# Antibody Fv variants against a DUF5082 domain-containing protein

This site on a DUF5082 domain-containing protein from Bacillota posed a problem of mixed chemistry. Its helices displayed many acidic side chains, which are costly to bury without partners, beside a small hydrophobic patch and scattered basic residues.

Target sequence: MSSIVDSIEKEMKRRAYEAAMAILQSYQGQVHEAMEEFQGGIRGFYRANDESIPYWQGEAREAYEWVYADLKQIEARIEATADELVDEISREIARLRRRIEEL

Starting Fv: VH: QITLKESGPTLVKPTQTLTLTCTFSGFSLSTPRIGVSWIRQPPGKALEWLASIYWNDKDDNNPSLKSRLTVTKDTSKNQVVLTMTNMDPVDTATYYCARMVSVSVSSRKLDIWGQGTLVTVSS VL: DIQMTQSPSSLSTSVGDRVTITCRASQDIFKVLAWYQQKPGKAPKLLIYAADTLQSGVASRFSGSGSGTDFTFTISSLQPEDVATYFCQQLYSGVSTFGQGTKLEIK

Folding the sequences together gives this model.
């Protein structure tokens, strides 16, 4: 009776860990999907501006260059955040796998 | 010019701890989306990723090697250190460090590699 | 872990021939895949990243394609200096894996 209860408890824990891993794997894929969409938008934005920027002069050109530098910094932060998130998800999946192995 | 170089013992006895240092120049580990990875290759065999350490002080270790691996960095010295415990003859390999660059989360690469150092584990 | 299955394991062909090497991932890795060349006694050299983007300074006869689980590396016209072992690597997650390698030789 005690060993049967232990086996049931282990199987319930295994299923819970596997369900959590599946959710995390799905979330990791969603992060990659979102970042592909973000990069597509960035490419579209720069393409549109590259067609008009050569004709800008004076204060308008200078203001754009300041905004452009800020946008590049924001883009870099978003990419760094996505990297960190994907890697944290990978670490949590690895922790759950280890817990399954220890059952 | 970006370079990385592995240094440490070339002969280690079974059960001992291996400590390897990667010394690099031409880039900084304080730069976002930059990391250093350790990779090994047994003679005549495939490459195996061991560990990475990143600009944000986070690290990843190969789960098949579990708690045998520790990776640390000293950004001011441009160094990364790999420690691998309980060495065994199957761990005989060439050990490389390489720069990891994330151009974007979908554009990651190991773009510059060290020359590698052969570590032999035998009695 | 994401398994990378590379084929063929070895290949022998003639100078000028088109060479094709494939990698298959055990799950969707989008395009987060790199290809490396390794000559005997040397460290690997990055050729292609993001499945299809040529690394700066790499000859244009090298190319890559694919997305999801199936990836292809191509040498359009084999040169004598292309004798090497080629590896793919997924960098989709923080836990990275390499393919087993393809040893390329010239007849």
């Amino acid at each position: 009776m005690s060993s049967i209860v232990d086996s049931i408890e282990k199987e319930m824990k295994r299923r819970a860990y596997e369900a959590a891993m599946a959710i995390l794997q799905s979330y990791q894929g969603q992060v990659h999907e979102a970042m592909e969409e973000f990069q597509g938008g960035i490419r579209g934005f720069y393409r549109a501006n590259d067609e008009s920027i050569p004709y800008w002069q004076g204060e308008a050109r200078e203001a754009y260059e300041w905004v452009y530098a800020d946008l590049k910094q924001i883009e870099a932060r978003i990419e760094a955040t996505a990297d960190e998130l994907v890697d944290e998800i990978s670490r949590e999946i690895a922790r759950l796998r280890r817990r399954i192995e220890e059952l | 010019q970006i370079t990385l170089k592995e240094s440490g013992p070339t002969l280690v006895k079974p059960t001992q701890t291996l400590t390897l240092t990667c010394t690099f120049s031409g880039f900084s580990l304080s730069t976002p989306r930059i990391g250093v990875s350790w990779i090994r290759q047994p003679p005549g065999k495939a490459l195996e990723w061991l560990a990475s350490i990143y600009w944000n002080d986070k690290d990843d270790n190969n789960p098949s090697l579990k708690s045998r691996l520790t990776v640390t960095k000293d950004t001011s010295k441009n160094q990364v250190v790999l420690t691998m415990t309980n060495m065994d003859p199957v761990d005989t390999a060439t050990y490389y460090c390489a720069r990891m660059v994330s151009v974007s989360v979908s554009s990651r690469k190991l773009d510059i590699w060290g020359q590698g150092t052969l570590v032999t584990v035998s009695s | 872990d994401i398994q990378m299955t590379q084929s063929p394991s070895s290949l022998s062909t003639s100078v000028g021939d088109r060479v094709t090497i494939t990698c298959r991932a055990s799950q969707d890795i989008f395009k987060v895949l790199a290809w490396y060349q390794q000559k005997p006694g040397k460290a690997p050299k990055l050729l292609i990243y993001a499945a299809d983007t040529l690394q700066s300074g790499v000859a244009s006869r090298f190319s890559g394609s694919g997305s999801g689980t199936d990836f292809t590396f191509t040498i359009s016209s084999l040169q004598p200096e292309d004798v090497a072992t080629y590896f793919c690597q997924q960098l989709y997650s923080g836990v990275s894996t390499f393919g087993q390698g393809t040893k390329l030789e010239i007849k």

All structures and binding outcomes here were computed, and none was measured. Numbering is sequential along each chain; binder residues are marked VH or VL, and unmarked residues belong to the target. Each candidate was built from and compared with the reference, the best design up to that point.

## 1. VH p.Val105Leu/VL p.Tyr92Phe

Engineered into the starting design, VH p.Val105Leu/VL p.Tyr92Phe greatly loosened predicted binding. VH Val105 in CDR-H3 had nestled against His32, Met35, Ala82 and Val86, while VL Tyr92 in CDR-L3 had met Gln28 and His32 and hydrogen-bonded to the Gly29 backbone. The candidate could not be placed reliably. Leucine's different shape, the missing hydroxyl or both may have been responsible.

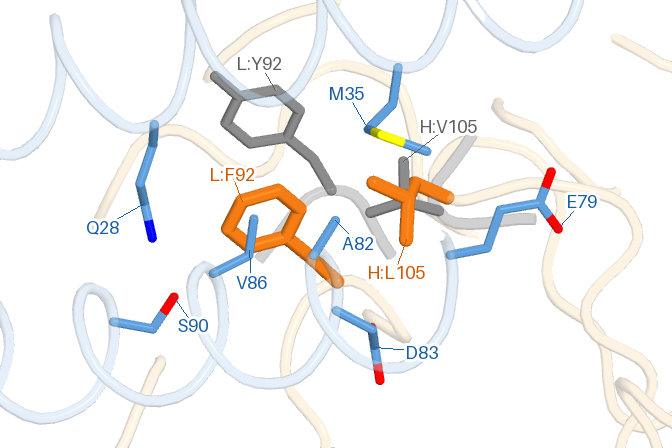
VH p.Val105Leu/VL p.Tyr92Phe near Gln28, Met35 and Val86, with old side chains gray, new ones orange and target residues blue. These views use one predicted model apiece and draw its polar contacts as dashes; the text counts only contacts that most of the models share.

## 2. VL p.Ser93Asp/p.Val95Ile

Once VL p.Ser93Asp/p.Val95Ile was introduced, the Fv was predicted to bind more tightly, and it became the reference. In CDR-L3, aspartate turned a glancing contact with Ser90 into a hydrogen bond, and isoleucine brushed Ser90 and Ala94 where valine had lacked a steady partner. Elsewhere, the VL Gly94 backbone bonded to Asp87, while VH Lys58 lost its salt bridge to Glu88. Neither substitution was tested alone.

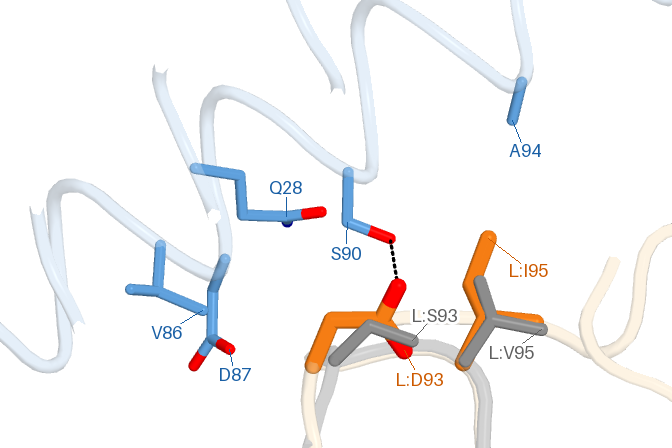
VL p.Ser93Asp/p.Val95Ile near Asp87, Ser90 and Ala94.

## 3. VH p.Val105Ile/VL p.Tyr92Val

When the binder took on VH p.Val105Ile/VL p.Tyr92Val, the result was a large predicted loss of binding. No dependable pose emerged. Isoleucine added bulk at the hydrophobic patch, and valine was probably too short to reproduce tyrosine's contacts with Gln28, Gly29 and His32, but this pair alone could not separate the effects.

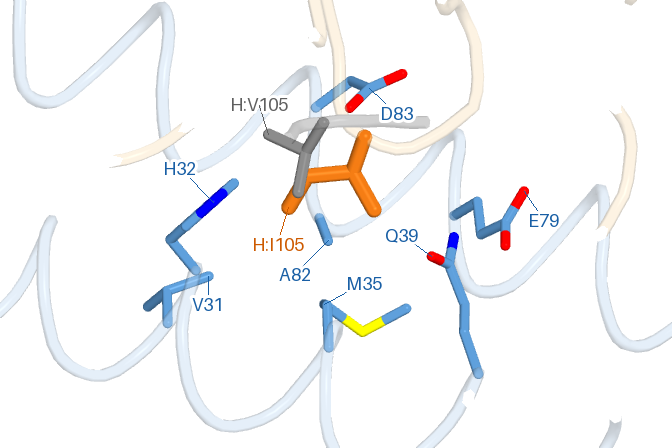
VH p.Val105Ile near Val31, His32 and Met35.

## 4. VL p.Phe30Asn

For VL p.Phe30Asn, the modelled interface bound far worse. The CDR-L1 phenylalanine had lain across Gly29, His32 and Glu33. A small polar amide may have covered that stretch poorly, although the complex was too uncertain to show this.

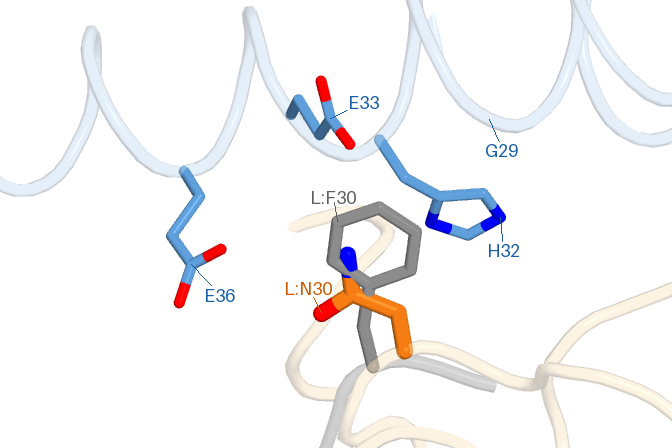
VL p.Phe30Asn beside Gly29, His32 and Glu33.

## 5. VH p.Lys58Gly

For the binder carrying VH p.Lys58Gly, predicted association was strongly disfavored relative to the reference. This CDR-H2 lysine had rested against Arg91, and its replacement left no trustworthy pose. That contact hardly explained so large a drop; losing positive charge near an acidic surface, or loosening the loop, may have contributed.

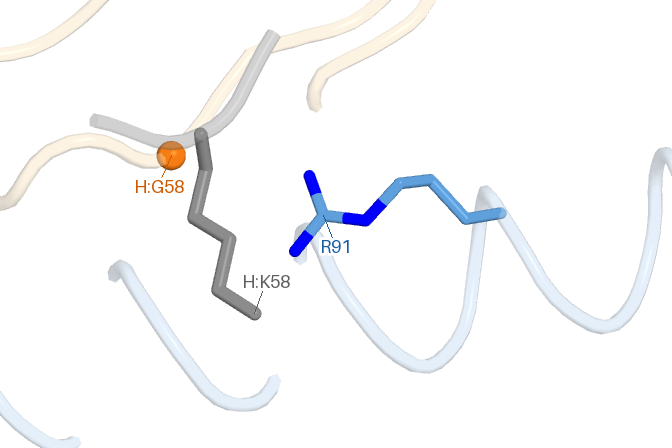
VH p.Lys58Gly beside Arg91.

## 6. VH p.Ser104Asp/VL p.Phe30Gly

Built into the reference, VH p.Ser104Asp/VL p.Phe30Gly sharply weakened computed binding. VH Ser104 in CDR-H3 had grazed Glu79 and Asp83, where aspartate risked repulsion, and glycine removed the ring covering Gly29, His32 and Glu33. The binding geometry was unresolved, and either substitution could have been at fault.

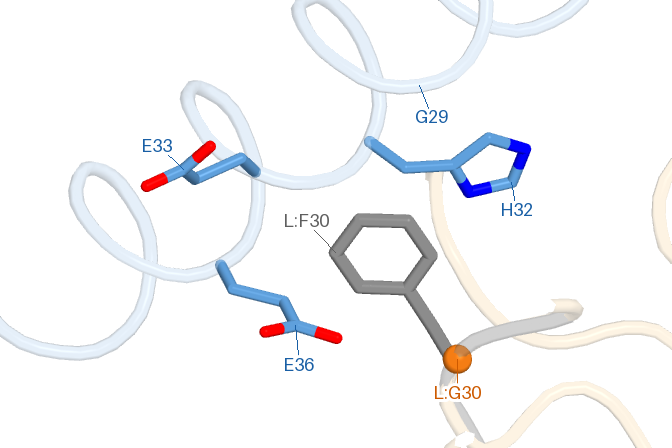
VL p.Phe30Gly laid onto the reference pose, near Gly29, His32 and Glu33.

## 7. VH p.Ser106Phe/VL p.Tyr92Leu

With VH p.Ser106Phe/VL p.Tyr92Leu in place, the Fv was expected to bind much more loosely. VH Ser106 in CDR-H3 had only skimmed His32 and Glu36. Phenylalanine may have crowded that polar spot, while leucine lacked tyrosine's ring and hydroxyl, but no reliable structure supported either explanation.

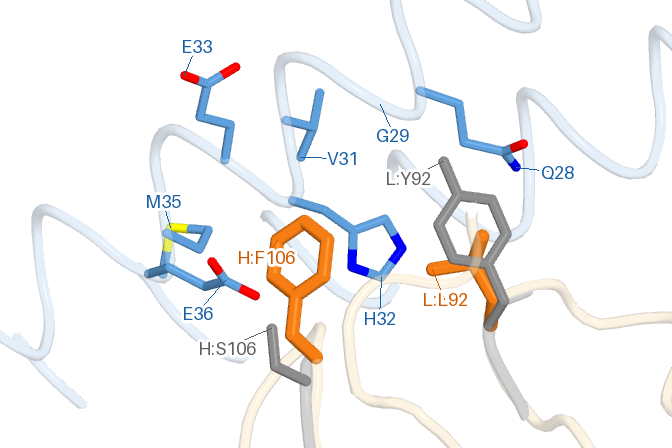
VH p.Ser106Phe/VL p.Tyr92Leu laid onto the reference pose, near Gln28, His32 and Glu36.

## 8. VH p.Trp55Leu

Taking on VH p.Trp55Leu brought a large loss of predicted binding. The CDR-H2 tryptophan had leaned on Glu84, whereas the leucine variant found no convincing placement. Leucine may have been a poor substitute for a flat indole against this polar surface.

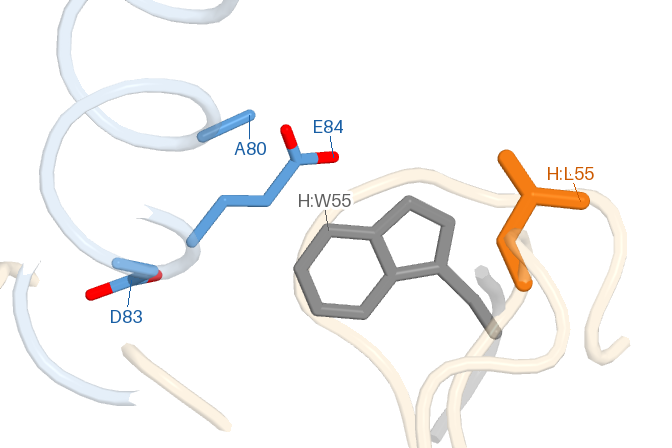
VH p.Trp55Leu near Ala80, Asp83 and Glu84.

## 9. VL p.Phe30Tyr

For VL p.Phe30Tyr, the modelled interface bound about as well as before. Tyrosine kept the packing on Gly29, His32 and Glu33 and added a hydrogen bond to the Gly29 backbone, which perhaps only repaid the cost of stripping water from its hydroxyl. The reference retained phenylalanine.

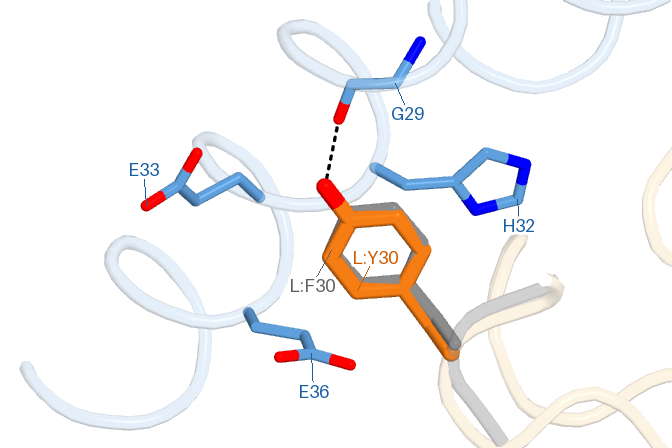
VL p.Phe30Tyr beside Gly29, His32 and Glu33.

## 10. VL p.Gly94Ile

For the binder carrying VL p.Gly94Ile, predicted association was favored, making it the new reference. The CDR-L3 glycine had offered a backbone hydrogen bond to Asp87; isoleucine packed against Asp87 and Ser90 and bonded to Ser90 through its backbone. Added surface and a stiffer loop plausibly helped.

Elsewhere, VH Lys58 regained its bridge to Glu88, and VH Ser106 hydrogen-bonded to His32 and Glu36. Like-charge encounters of VH Asp60 with Asp87 and VH Lys66 with Arg98 disappeared, as did the VH Asp59 backbone bond to Arg91.

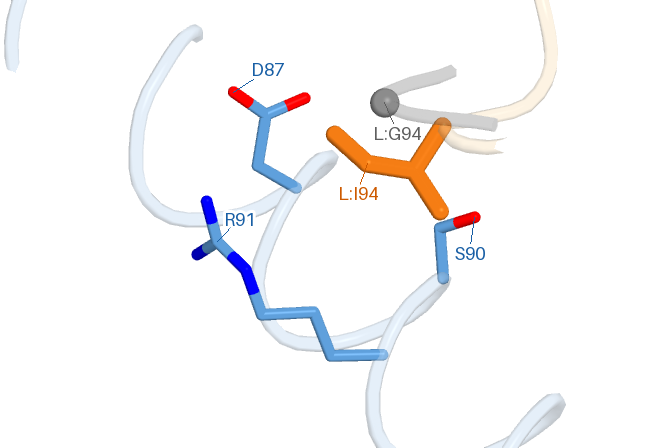
VL p.Gly94Ile near Asp87, Ser90 and Arg91.

## 11. VH p.Arg33Asn/p.Val105Gln

Engineered into this reference, VH p.Arg33Asn/p.Val105Gln greatly loosened predicted binding, leaving no credible pose. VH Arg33 in CDR-H1 had lain along Glu79, Ala80 and Asp83. The pair removed a positive charge from acidic surroundings and put a polar amide at the hydrophobic patch, either of which could have been costly.

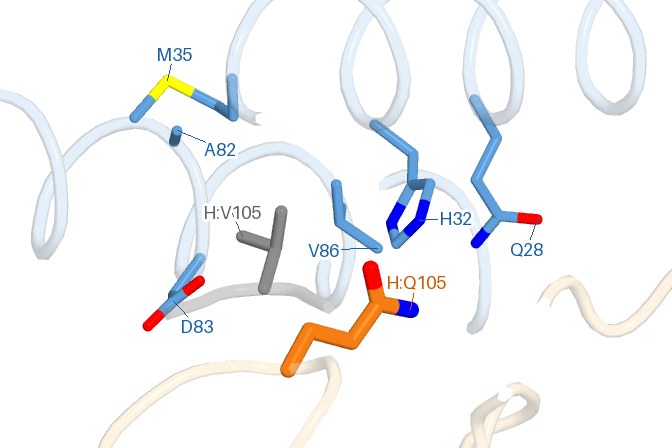
VH p.Val105Gln near Met35, Ala82 and Val86.

## 12. VH p.Ser106Lys

Once VH p.Ser106Lys was introduced, the Fv was predicted to bind more loosely. Lysine exchanged serine's hydrogen bonds to His32 and Glu36 for a salt bridge with Glu36, but it also approached Arg43, and VH Asn56 lost its bond to Glu84. Repulsion and lost bonds apparently outweighed the new bridge.

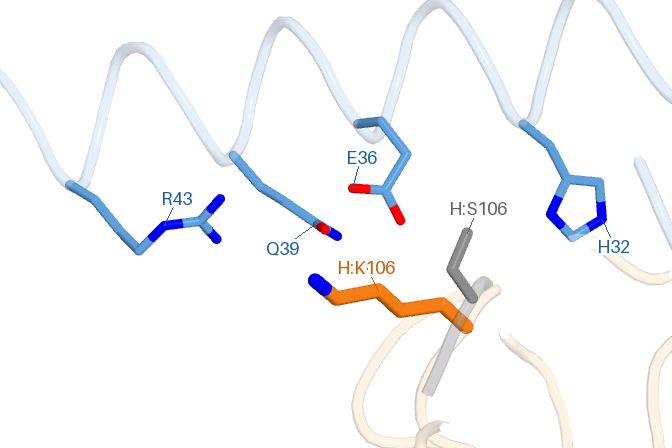
VH p.Ser106Lys near His32, Glu36 and Arg43.

## 13. VH p.Asn56Lys/p.Ser104Leu

When the binder took on VH p.Asn56Lys/p.Ser104Leu, computed binding fell steeply. In CDR-H2, lysine replaced a hydrogen bond to Glu84 with a salt bridge, while leucine pressed against Gln39 and Glu79 where serine had made little contact. However, VH Ser106 lost its bonds to His32 and Glu36, and VL Tyr92 its backbone bond to Gln28, suggesting that the extra bulk disturbed the wider fit.

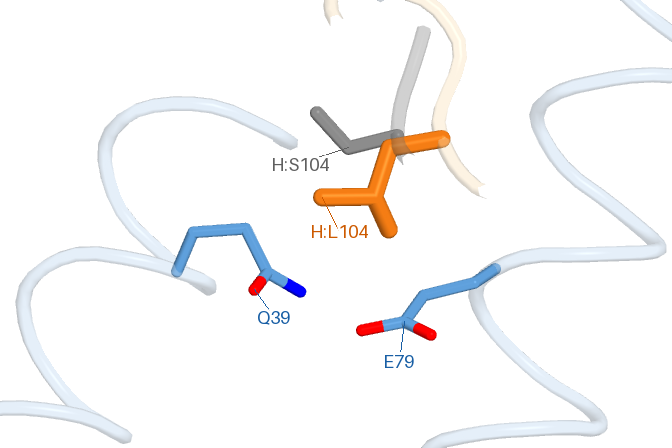
VH p.Ser104Leu beside Gln39 and Glu79.

## 14. VH p.Val105Ile

For VH p.Val105Ile alone, predicted binding was about the same, and valine stayed in the reference. Isoleucine kept valine's packing and reached Val31, although VH Asn56 and VH Ser106 lost their hydrogen bonds. This tolerance pointed to VL p.Tyr92Val as the likelier problem in candidate 3, though the reference had since changed.

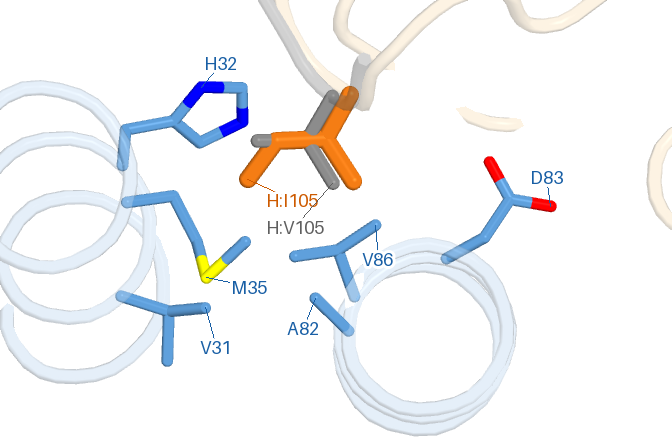
VH p.Val105Ile near Val31, Met35 and Val86.

## 15. VH p.Trp55Ser/p.Val105Ile

For the binder carrying VH p.Trp55Ser/p.Val105Ile, predicted association was on par with the reference, which stayed unchanged. Isoleucine again reached Val31, while serine gave up tryptophan's contact with Glu84. The indole thus seemed dispensable here. The contacts did not explain why leucine had fared so badly in an earlier background.

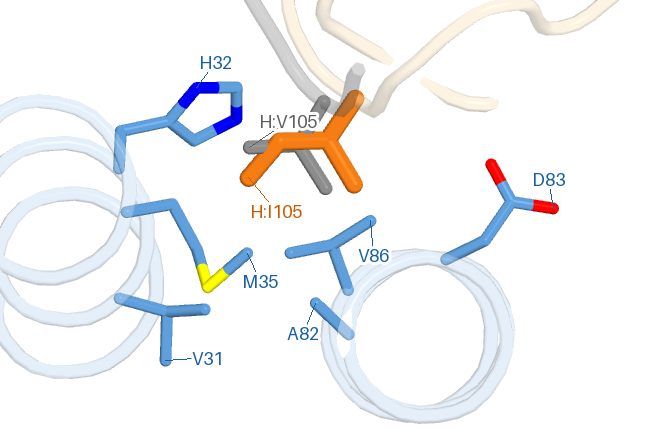
VH p.Val105Ile near Val31, His32 and Ala82.

## 16. VL p.Phe30Pro

Built into the reference, VL p.Phe30Pro roughly preserved predicted binding but was not carried forward. The ring's packing on Gly29, His32 and Glu33 vanished, while distant VH Pro63 gained contact with Arg98. Lost packing alone therefore could not explain the asparagine result; proline's rigidity or the intervening CDR-L3 substitution may have compensated.

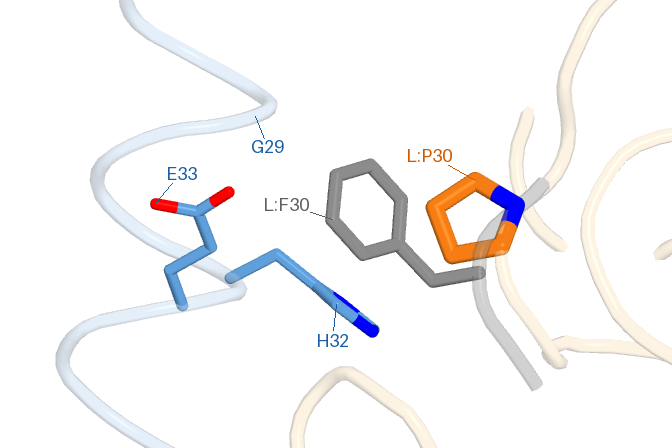
VL p.Phe30Pro beside Gly29, His32 and Glu33.

## 17. VH p.Arg108Trp

With VH p.Arg108Trp in place, the Fv was expected to bind far more loosely. The CDR-H3 arginine had formed salt bridges with Asp83 and Asp87 and a hydrogen bond to the Asp83 backbone. The candidate's pose was uncertain, but a bulky neutral indole presumably left those carboxylates unsatisfied.

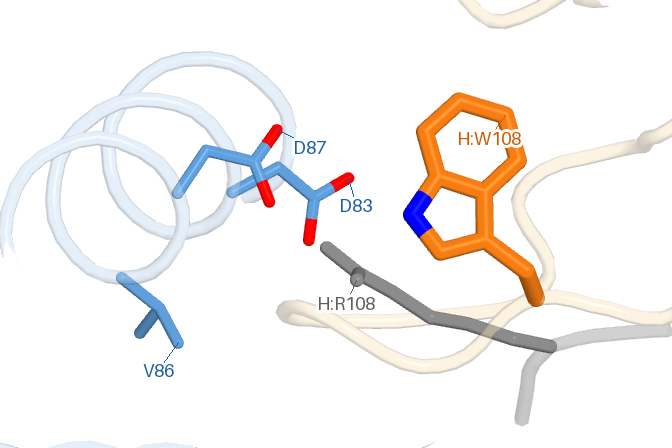
VH p.Arg108Trp near Asp83, Val86 and Asp87.

## What the predictions favored

Candidate 10, carrying VL p.Ser93Asp/p.Gly94Ile/p.Val95Ile, was best overall. Its predicted binding was far better than the starting design's, and its interface was modelled with moderate confidence.

Final Fv: VH: QITLKESGPTLVKPTQTLTLTCTFSGFSLSTPRIGVSWIRQPPGKALEWLASIYWNDKDDNNPSLKSRLTVTKDTSKNQVVLTMTNMDPVDTATYYCARMVSVSVSSRKLDIWGQGTLVTVSS VL: DIQMTQSPSSLSTSVGDRVTITCRASQDIFKVLAWYQQKPGKAPKLLIYAADTLQSGVASRFSGSGSGTDFTFTISSLQPEDVATYFCQQLYDIISTFGQGTKLEIK

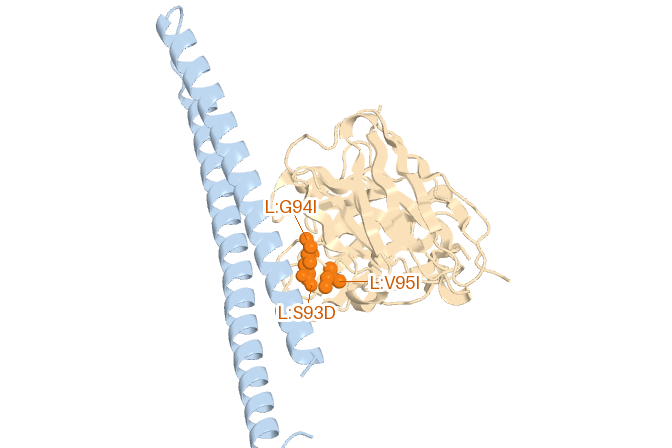
The final complex, with the target pale blue, the binder pale orange and side chains differing from the start as orange spheres.

The predictions favored a β-branched hydrophobic residue, valine or isoleucine, at VH 105 against Met35, Ala82 and Val86, and arginine at VH 108 opposite Asp83 and Asp87. Around these, the best design kept VH Arg33 and VH Lys58 near acidic residues, VH Asp60 opposite Arg91, and small serines at VH 104 and VH 106. The gains came from CDR-L3, with hydrogen bonding and aliphatic packing around Ser90. VL Tyr92 appeared worth keeping, although it was never changed alone.

Substitutions that removed the binder's positive charges, enlarged the CDR-H3 serines or placed a cation near Arg43 were disfavored, though several were tested only in pairs. VL 30 tolerated tyrosine or proline and VH 55 tolerated serine, yet asparagine and leucine, respectively, fared badly, so neither position followed a simple rule.